Researcher: The target is a ChrR-like cupin domain-containing protein from unclassified Candidatus Rokubacteria, and the starting design is a 76-residue minibinder.

Target sequence: MTDTPPSLFVDVAGRPWQERRPGIHWKVLWEEGDRRAVLMRYAPGAAIPRHRHLGDEQIFVLEGSVTDDTGTCTRGNYARRPPGCVHAVVSPGGALVLAIMTGGTEPVETVARDARHR

Starting design: MTAYEYFARSRDPDGRIVHRLMDIEGDGGDLTTAPVSDDELRRAMRAIARAPLDPDVRRLFLLYFADILRQRAARR

Predicted starting complex, target first:
């Protein structure tokens, strides 16, 4: 046997889907501490409200697309959400996305502007 | 509730167009070349504009469909 670690293949079909929020599910492919790779599925019309990324997220779109204020990331393309990134995301036709991430996200509430300027 | 679910239940004919467009994309369709008219896309956008959606979500859906129209215009 060689002394190099072998490649490992994940049976993605054998991993359970878990609901993250309405219309969005994921499968955990691997996890190490606060780092993980997940396969995310957006149902058509699914959205993630405005949120802040606490760690880094890298995504690769396998099917469909996801859209935020920066634009639309379509099949075969890559996007990175650095720590501190704040956005909402929609997927009008649904999407299948590989995501590699550290940490998590937190919701961002709309803060009323100080009315004294008016 | 997702925008898809909202529009699936809509009594607005233009809301039904939104639902169908999302279905086309969900089935792997490409709205830049799909057999839907620019007029149907514009009707769908008007329905989205007046729907009770989160404002950020509404804006992003509008941007998405506007980009589809722009891409279709560029193909002509």
């Amino acid at each position: 046997m060689t002394d190099t670690p072998p490649s490992l293949f994940v049976d993605v079909a054998g991993r359970p889907w878990q609901e993250r929020r309405p219309g969005i599910h994921w499968k955990v492919l691997w996890e190490e501490g606060d780092r993980r790779a997940v396969l995310m599925r957006y149902a058509p019309g699914a959205a993630i409200p405005r949120h802040r990324h606490l760690g880094d997220e890298q995504i690769f779109v396998l099917e469909g697309s996801v859209t935020d204020d920066t634009g639309t990331c379509t099949r075969g393309n890559y996007a990175r959400r650095p720590p501190g990134c704040v956005h909402a995301v929609v997927s009008p036709g649904g999407a299948l996305v590989l995501a590699i991430m550290t940490g998590g996200t937190e919701p961002v509430e709309t803060v009323a502007r100080d009315a004294r300027h008016r | 509730m997702t925008a898809y679910e909202y529009f699936a239940r809509s009594r607005d004919p233009d809301g039904r167009i939104v639902h169908r467009l999302m279905d086309i994309e969900g089935d792997g369709g490409d709205l830049t070349t799909a057999p839907v008219s620019d007029d149907e896309l514009r009707r769908a956008m008007r329905a989205i504009a007046r729907a009770p959606l989160d404002p950020d979500v509404r804006r992003l859906f509008l941007l998405y469909f506007a980009d589809i129209l722009r891409q279709r215009a560029a193909r002509r």

How does the binder sit?

Modeller: All the structures and binding effects here are computed predictions, with no laboratory measurement behind them. Binder helix 4 supplies much of the interface: V57 touches target A47 and V90, R59 forms a salt bridge with target D69, and L60 lies across target D68, D69, A88, V89 and V90. Its F61 meets target G45, V90 and P92, and its Y64 meets target T72 and P92.

From binder helix 2, M22 touches target G45 and P92, while E25 and G26 reach target G93. At the binder's N-terminus, T2, A3 and Y4 run alongside target A46, G45 and P44.

Researcher: The first round is F61L. Does it cost us anything in binding?

Modeller: No, it gains predicted binding and is carried forward. Leucine keeps target V90 and P92 but no longer reaches G45. Binder D56 picks up target A88, while binder A3 and G26 lose their backbone hydrogen bonds to target G45 and G93. These contacts don't readily explain the gain.

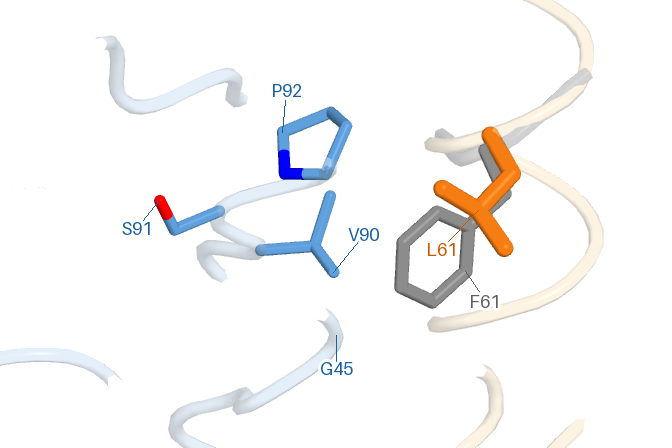
F61L near target G45, V90, S91 and P92, with the old side chain gray, the new one orange and target residues blue. Here and below, any dashes link polar atoms that lie close in one sampled model; some don't hold up in repeat predictions, and the text doesn't count them.

Researcher: Is M22L, in helix 2, bad news for binding?

Modeller: Yes, predicted binding suffers, so methionine stays. Both side chains touch target P92. Binder T2 and D56 gain contacts, but binder Y64 loses target T72. Branched leucine may fit less comfortably than flexible methionine.

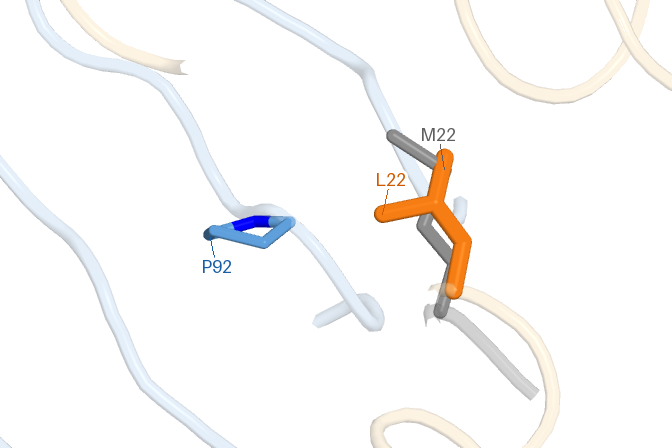
M22L beside target P92.

Researcher: Does E25L, in the same helix, represent an improvement?

Modeller: Yes, a predicted improvement, making F61L/E25L the best design so far. Glutamate was hydrogen-bonded to target S65; leucine instead rests against target P92 and G93, and binder T2 regains target A46. A proline and glycine surface probably suits a nonpolar neighbor better than a charged one.

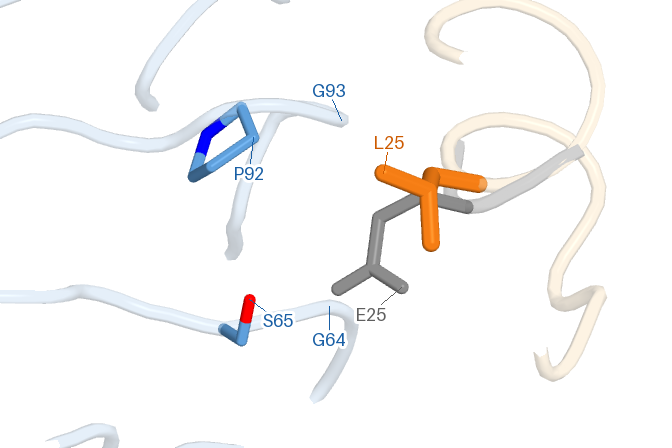
E25L with target S65, P92 and G93.

Researcher: Does M22F cost us any binding?

Modeller: Yes, a great deal of predicted binding is lost, and the substitution is dropped. Methionine at this stage only grazes target G45, P92 and G93, whereas phenylalanine sits against P92. Closer contact doesn't account for a loss, though the rigid ring may be hard to accommodate.

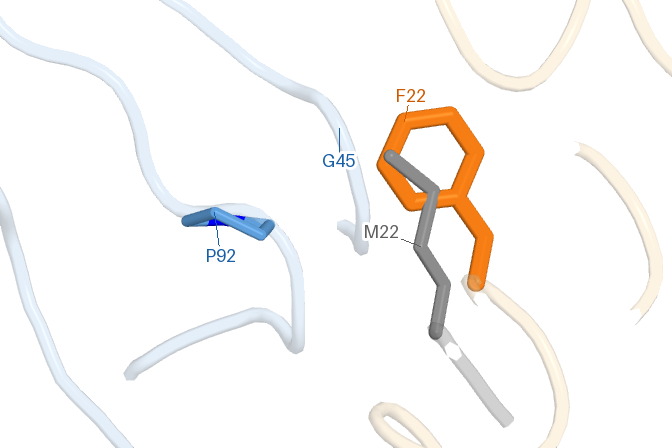
M22F with target G45 and P92.

Researcher: Is L63R, in helix 4, bad news?

Modeller: Yes, modelled binding suffers, so L63 stays. Leucine hardly reaches target D69, while arginine lies against it, forms a salt bridge and hydrogen-bonds to its backbone. That chemistry looks favorable, so the contacts leave the result unexplained.

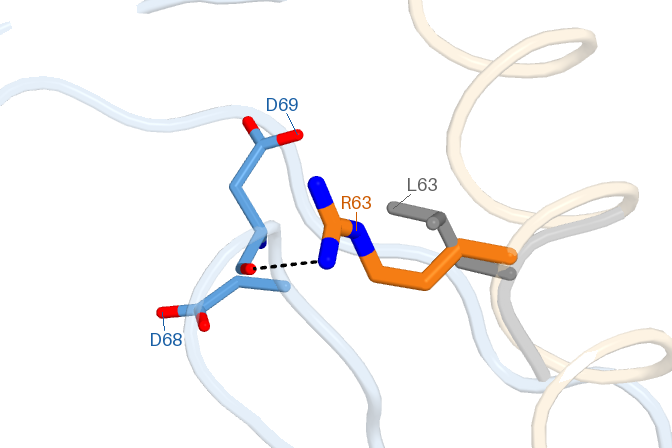
L63R with target D68 and D69.

Researcher: Does Y64Q, next along the helix, improve binding?

Modeller: No, it is a large predicted regression, and tyrosine stays. Its ring covers target T72 and P92, whereas glutamine turns to hydrogen-bond with target T67. Binder T2 also loses target A46, and binder L25 loses target G93. The polar bond seems a poor exchange for a broad ring against proline.

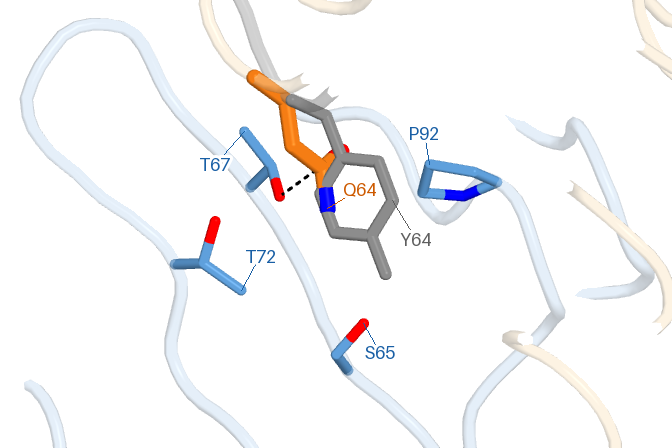
Y64Q with target S65, T67, T72 and P92.

Researcher: Does Y4M, in helix 1, cost us anything?

Modeller: No cost; predicted binding holds about level, but without a gain it isn't kept. Either side chain touches target P44, and binder A3 recovers its backbone hydrogen bond to target G45. This proline apparently doesn't require an aromatic partner.

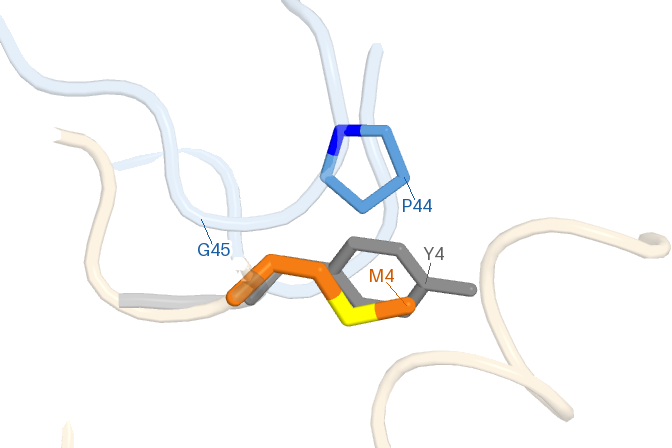
Y4M with target P44 and G45.

Researcher: Is the pair Y4H/L63R bad news for binding?

Modeller: No, good news: predicted binding rises, and both join F61L/E25L in the best design so far. Histidine keeps the contact with target P44, and arginine lies against target D69, hydrogen-bonding to its backbone. Binder A3 and M22 regain target G45, and binder V57 gains target A47. Since L63R alone ranked worse, histidine appears to matter, but whether it helps without arginine is unknown.

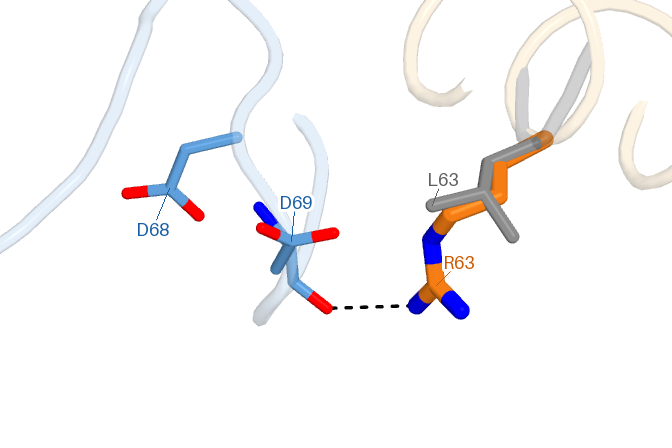
L63R with target D68 and D69.

Researcher: Does the L61M variant represent an improvement?

Modeller: No, a predicted regression, so it is set aside. Leucine touches target V90 and P92, but methionine keeps only V90. Binder T2 loses target A46, and binder A3 and M22 lose target G45. Position 61 may help seat the neighboring helices too.

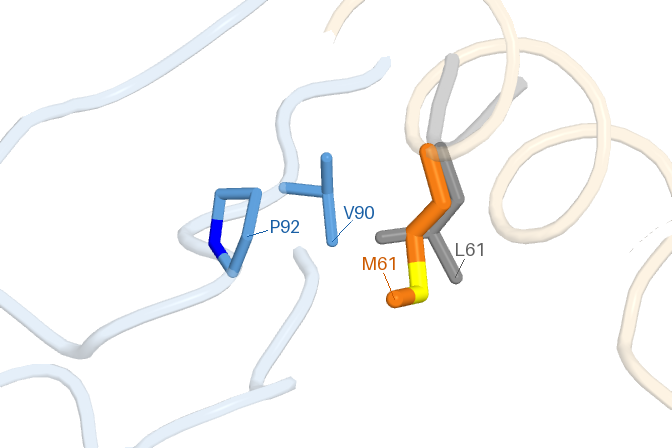
L61M with target V90 and P92.

Researcher: Does D56E, in helix 4, cost us anything?

Modeller: Yes, predicted binding falls sharply, and aspartate stays. It touches target A88 and hydrogen-bonds to target T110; glutamate trades those for a salt bridge with target R50. The charge is unchanged, which suggests that the shorter reach and the hydrogen bond are what count.

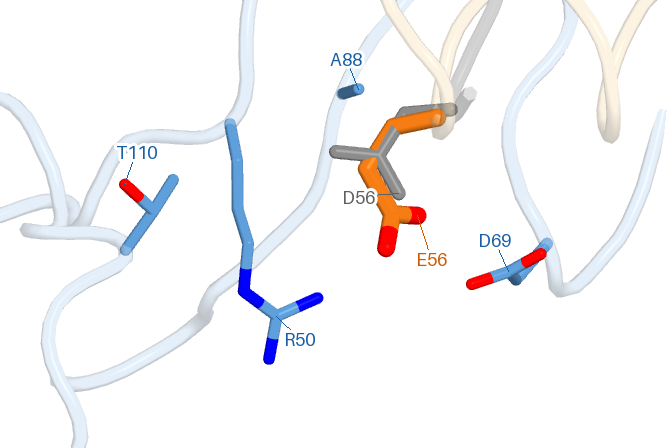
D56E with target R50, D69, A88 and T110.

Researcher: Frankly, is D56K/L61V bad news?

Modeller: Yes, predicted binding suffers badly, and neither is kept. The binder can't be placed reliably, so there are no new contacts to read. Lysine reverses the charge beside target A88 and T110, and valine shortens the side chain over target V90 and P92. Either or both could be responsible.

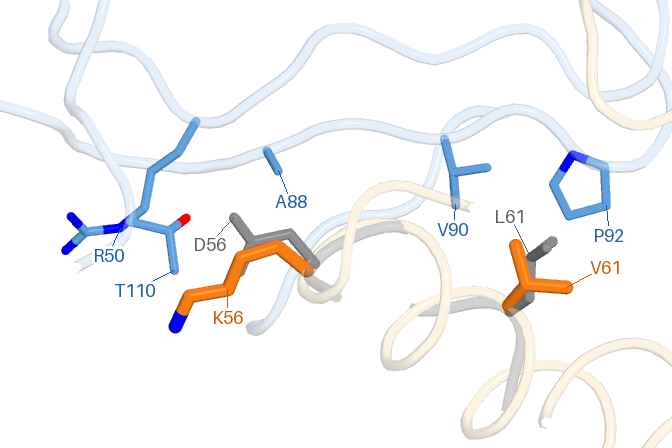
D56K/L61V with target R50, A88, V90, P92 and T110.

Researcher: Is M22W an improvement in binding?

Modeller: No, a large predicted regression, so methionine remains. It touches target G45, and tryptophan extends that to target P44. However, binder T2 shifts from target G45 and A46 to target P22, and binder A3 loses its backbone hydrogen bond. The bulky ring plausibly displaces the binder's N-terminus.

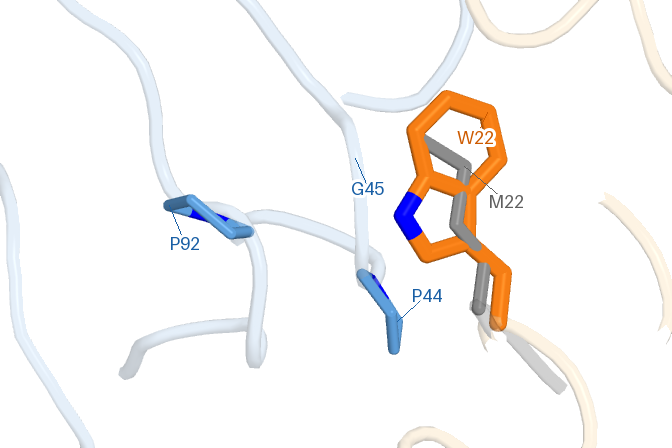
M22W with target P44, G45 and P92, the old binder laid onto the new pose.

Researcher: Does L61F, restoring the starting residue, cost us anything?

Modeller: No, it gains predicted binding, and the best design so far becomes Y4H/E25L/L63R. Phenylalanine keeps target V90 and P92 and adds G45. Binder M22 gains target P92 and binder V57 gains target V90, though binder D56 leaves target A88. Leucine was preferred in the first round, so the better choice here seems to depend on the surrounding substitutions.

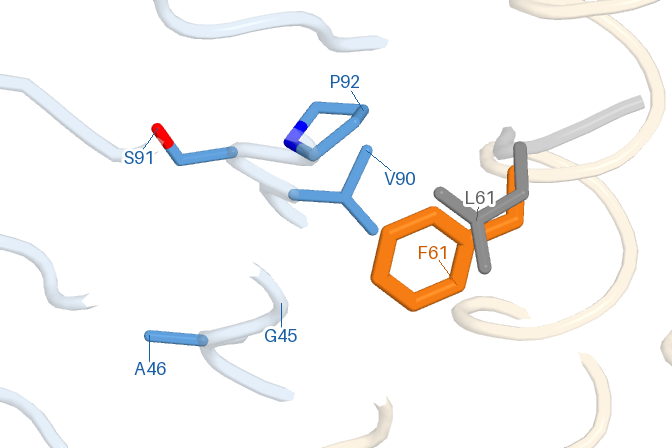
L61F with target G45, A46, V90 and P92.

Researcher: Is L25Q bad news for binding?

Modeller: Yes, computed binding suffers greatly, and leucine stays. Where leucine rests on target P92 and G93, glutamine only brushes them. Like the earlier comparison with glutamate, this suggests that the patch prefers a nonpolar side chain, and that merely removing the charge isn't enough.

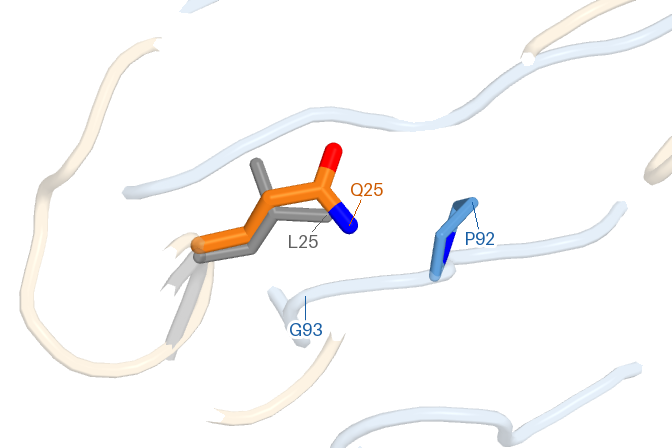
L25Q with target P92 and G93.

Researcher: Does L25V/G26R, in helix 2, represent an improvement?

Modeller: No; predicted binding is about the same, and the pair isn't kept. The shorter valine retains target G93 but loses P92. Arginine settles against target P44 and G93, which glycine scarcely reached, and binder T2 hydrogen-bonds to the backbone of target P44. A loss and a gain may cancel, but neither substitution appears alone.

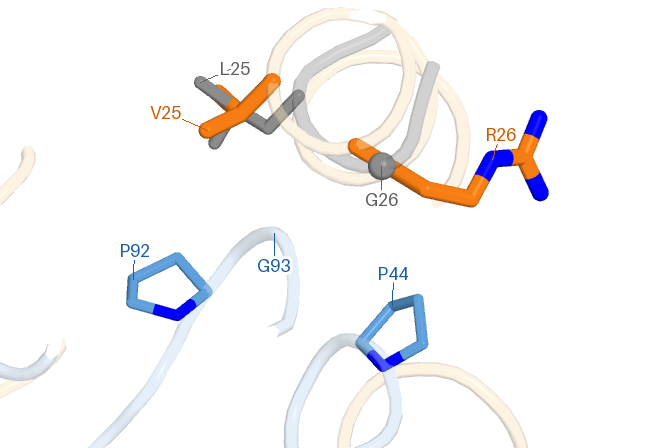
L25V/G26R with target P44, P92 and G93.

Researcher: Does F61R cost us anything in binding?

Modeller: Yes, much of the predicted binding is lost, so phenylalanine stays. Arginine hydrogen-bonds to the backbone of target G45 but gives up the ring's contact with target V90 and P92. Binder T2 and A3 also lose their hold around target G45. A charge is probably ill suited to this nonpolar spot.

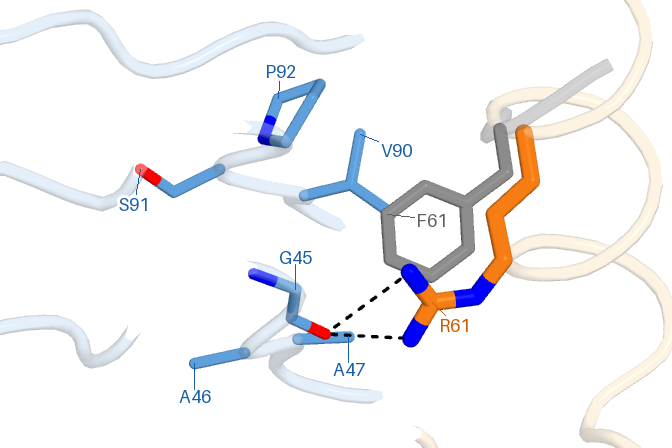
F61R with target G45, A46, A47, V90 and P92.

Researcher: Is L60F, in helix 4, bad news?

Modeller: Yes, predicted binding suffers severely, and leucine is retained. It nestles among target D68, D69, A88, V89 and V90, while the phenylalanine variant has no trustworthy placement on the target. The ring may simply be too large for that space.

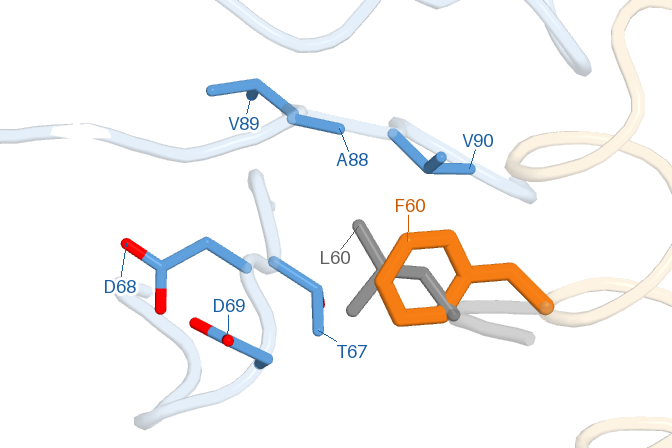
L60F with target D68, D69, A88, V89 and V90.

Researcher: Does A3T/D56Q, in helices 1 and 4, improve binding?

Modeller: No, it is a large predicted regression, and neither is carried forward. Threonine keeps the backbone hydrogen bond to target G45 and adds close contact there. Glutamine still touches target R50 but loses aspartate's hold on target T110. The resemblance to D56E points toward position 56, although this round can't separate the two.

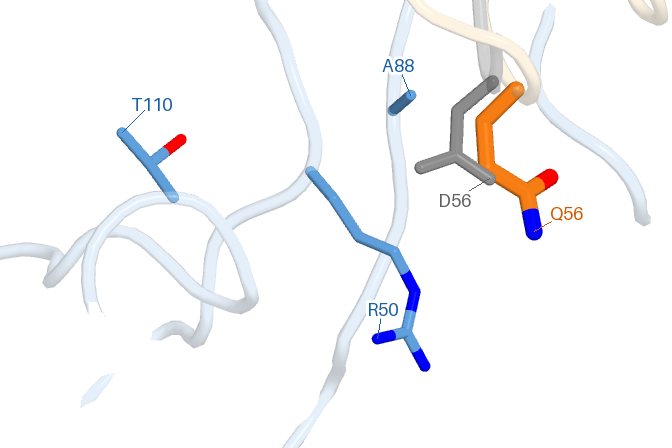
D56Q with target R50, A88 and T110.

Researcher: Which design comes out best overall?

Modeller: Y4H/E25L/L63R, which is predicted to bind far better than the start and has a confidently modelled interface.

Final design: MTAHEYFARSRDPDGRIVHRLMDILGDGGDLTTAPVSDDELRRAMRAIARAPLDPDVRRLFLRYFADILRQRAARR

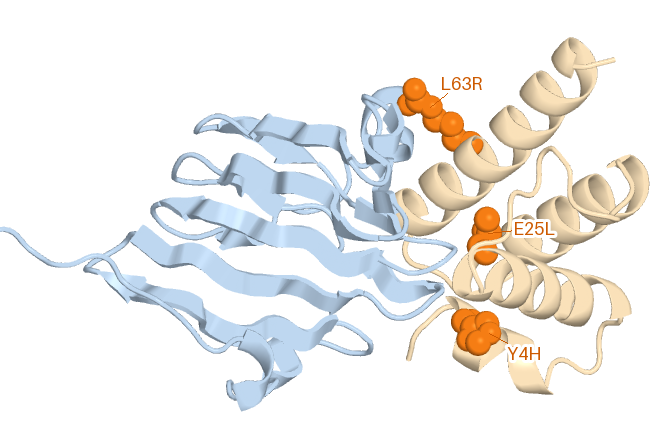
The whole final complex, target pale blue and binder pale orange, with side chains that differ from the start as orange spheres.

Researcher: What does this target want from a binder?

Modeller: The predictions favor well-fitted nonpolar cover over target V90, P92 and G93. On the binder, that means leucine at 60, tyrosine at 64, and phenylalanine or leucine at 61 depending on context, with V57 alongside. Helix 2 does best with a nonpolar residue such as leucine at 25 and flexible methionine at 22.

Around that center, they favor a short aspartate at binder 56, hydrogen-bonded to target T110, and binder R59 and R63 facing target D69, although R63 comes out ahead only together with H4. The binder's N-terminus lies along the target, with H4 on target P44 and A3 bonded backbone to backbone with target G45.

They argue against aromatic rings at binder 22 or 60, leucine at 22, glutamine at 25 or 64, arginine or methionine at 61, and longer side chains at 56. A new salt bridge or hydrogen bond is no guarantee of better predicted binding, especially when it displaces a contact that already fits.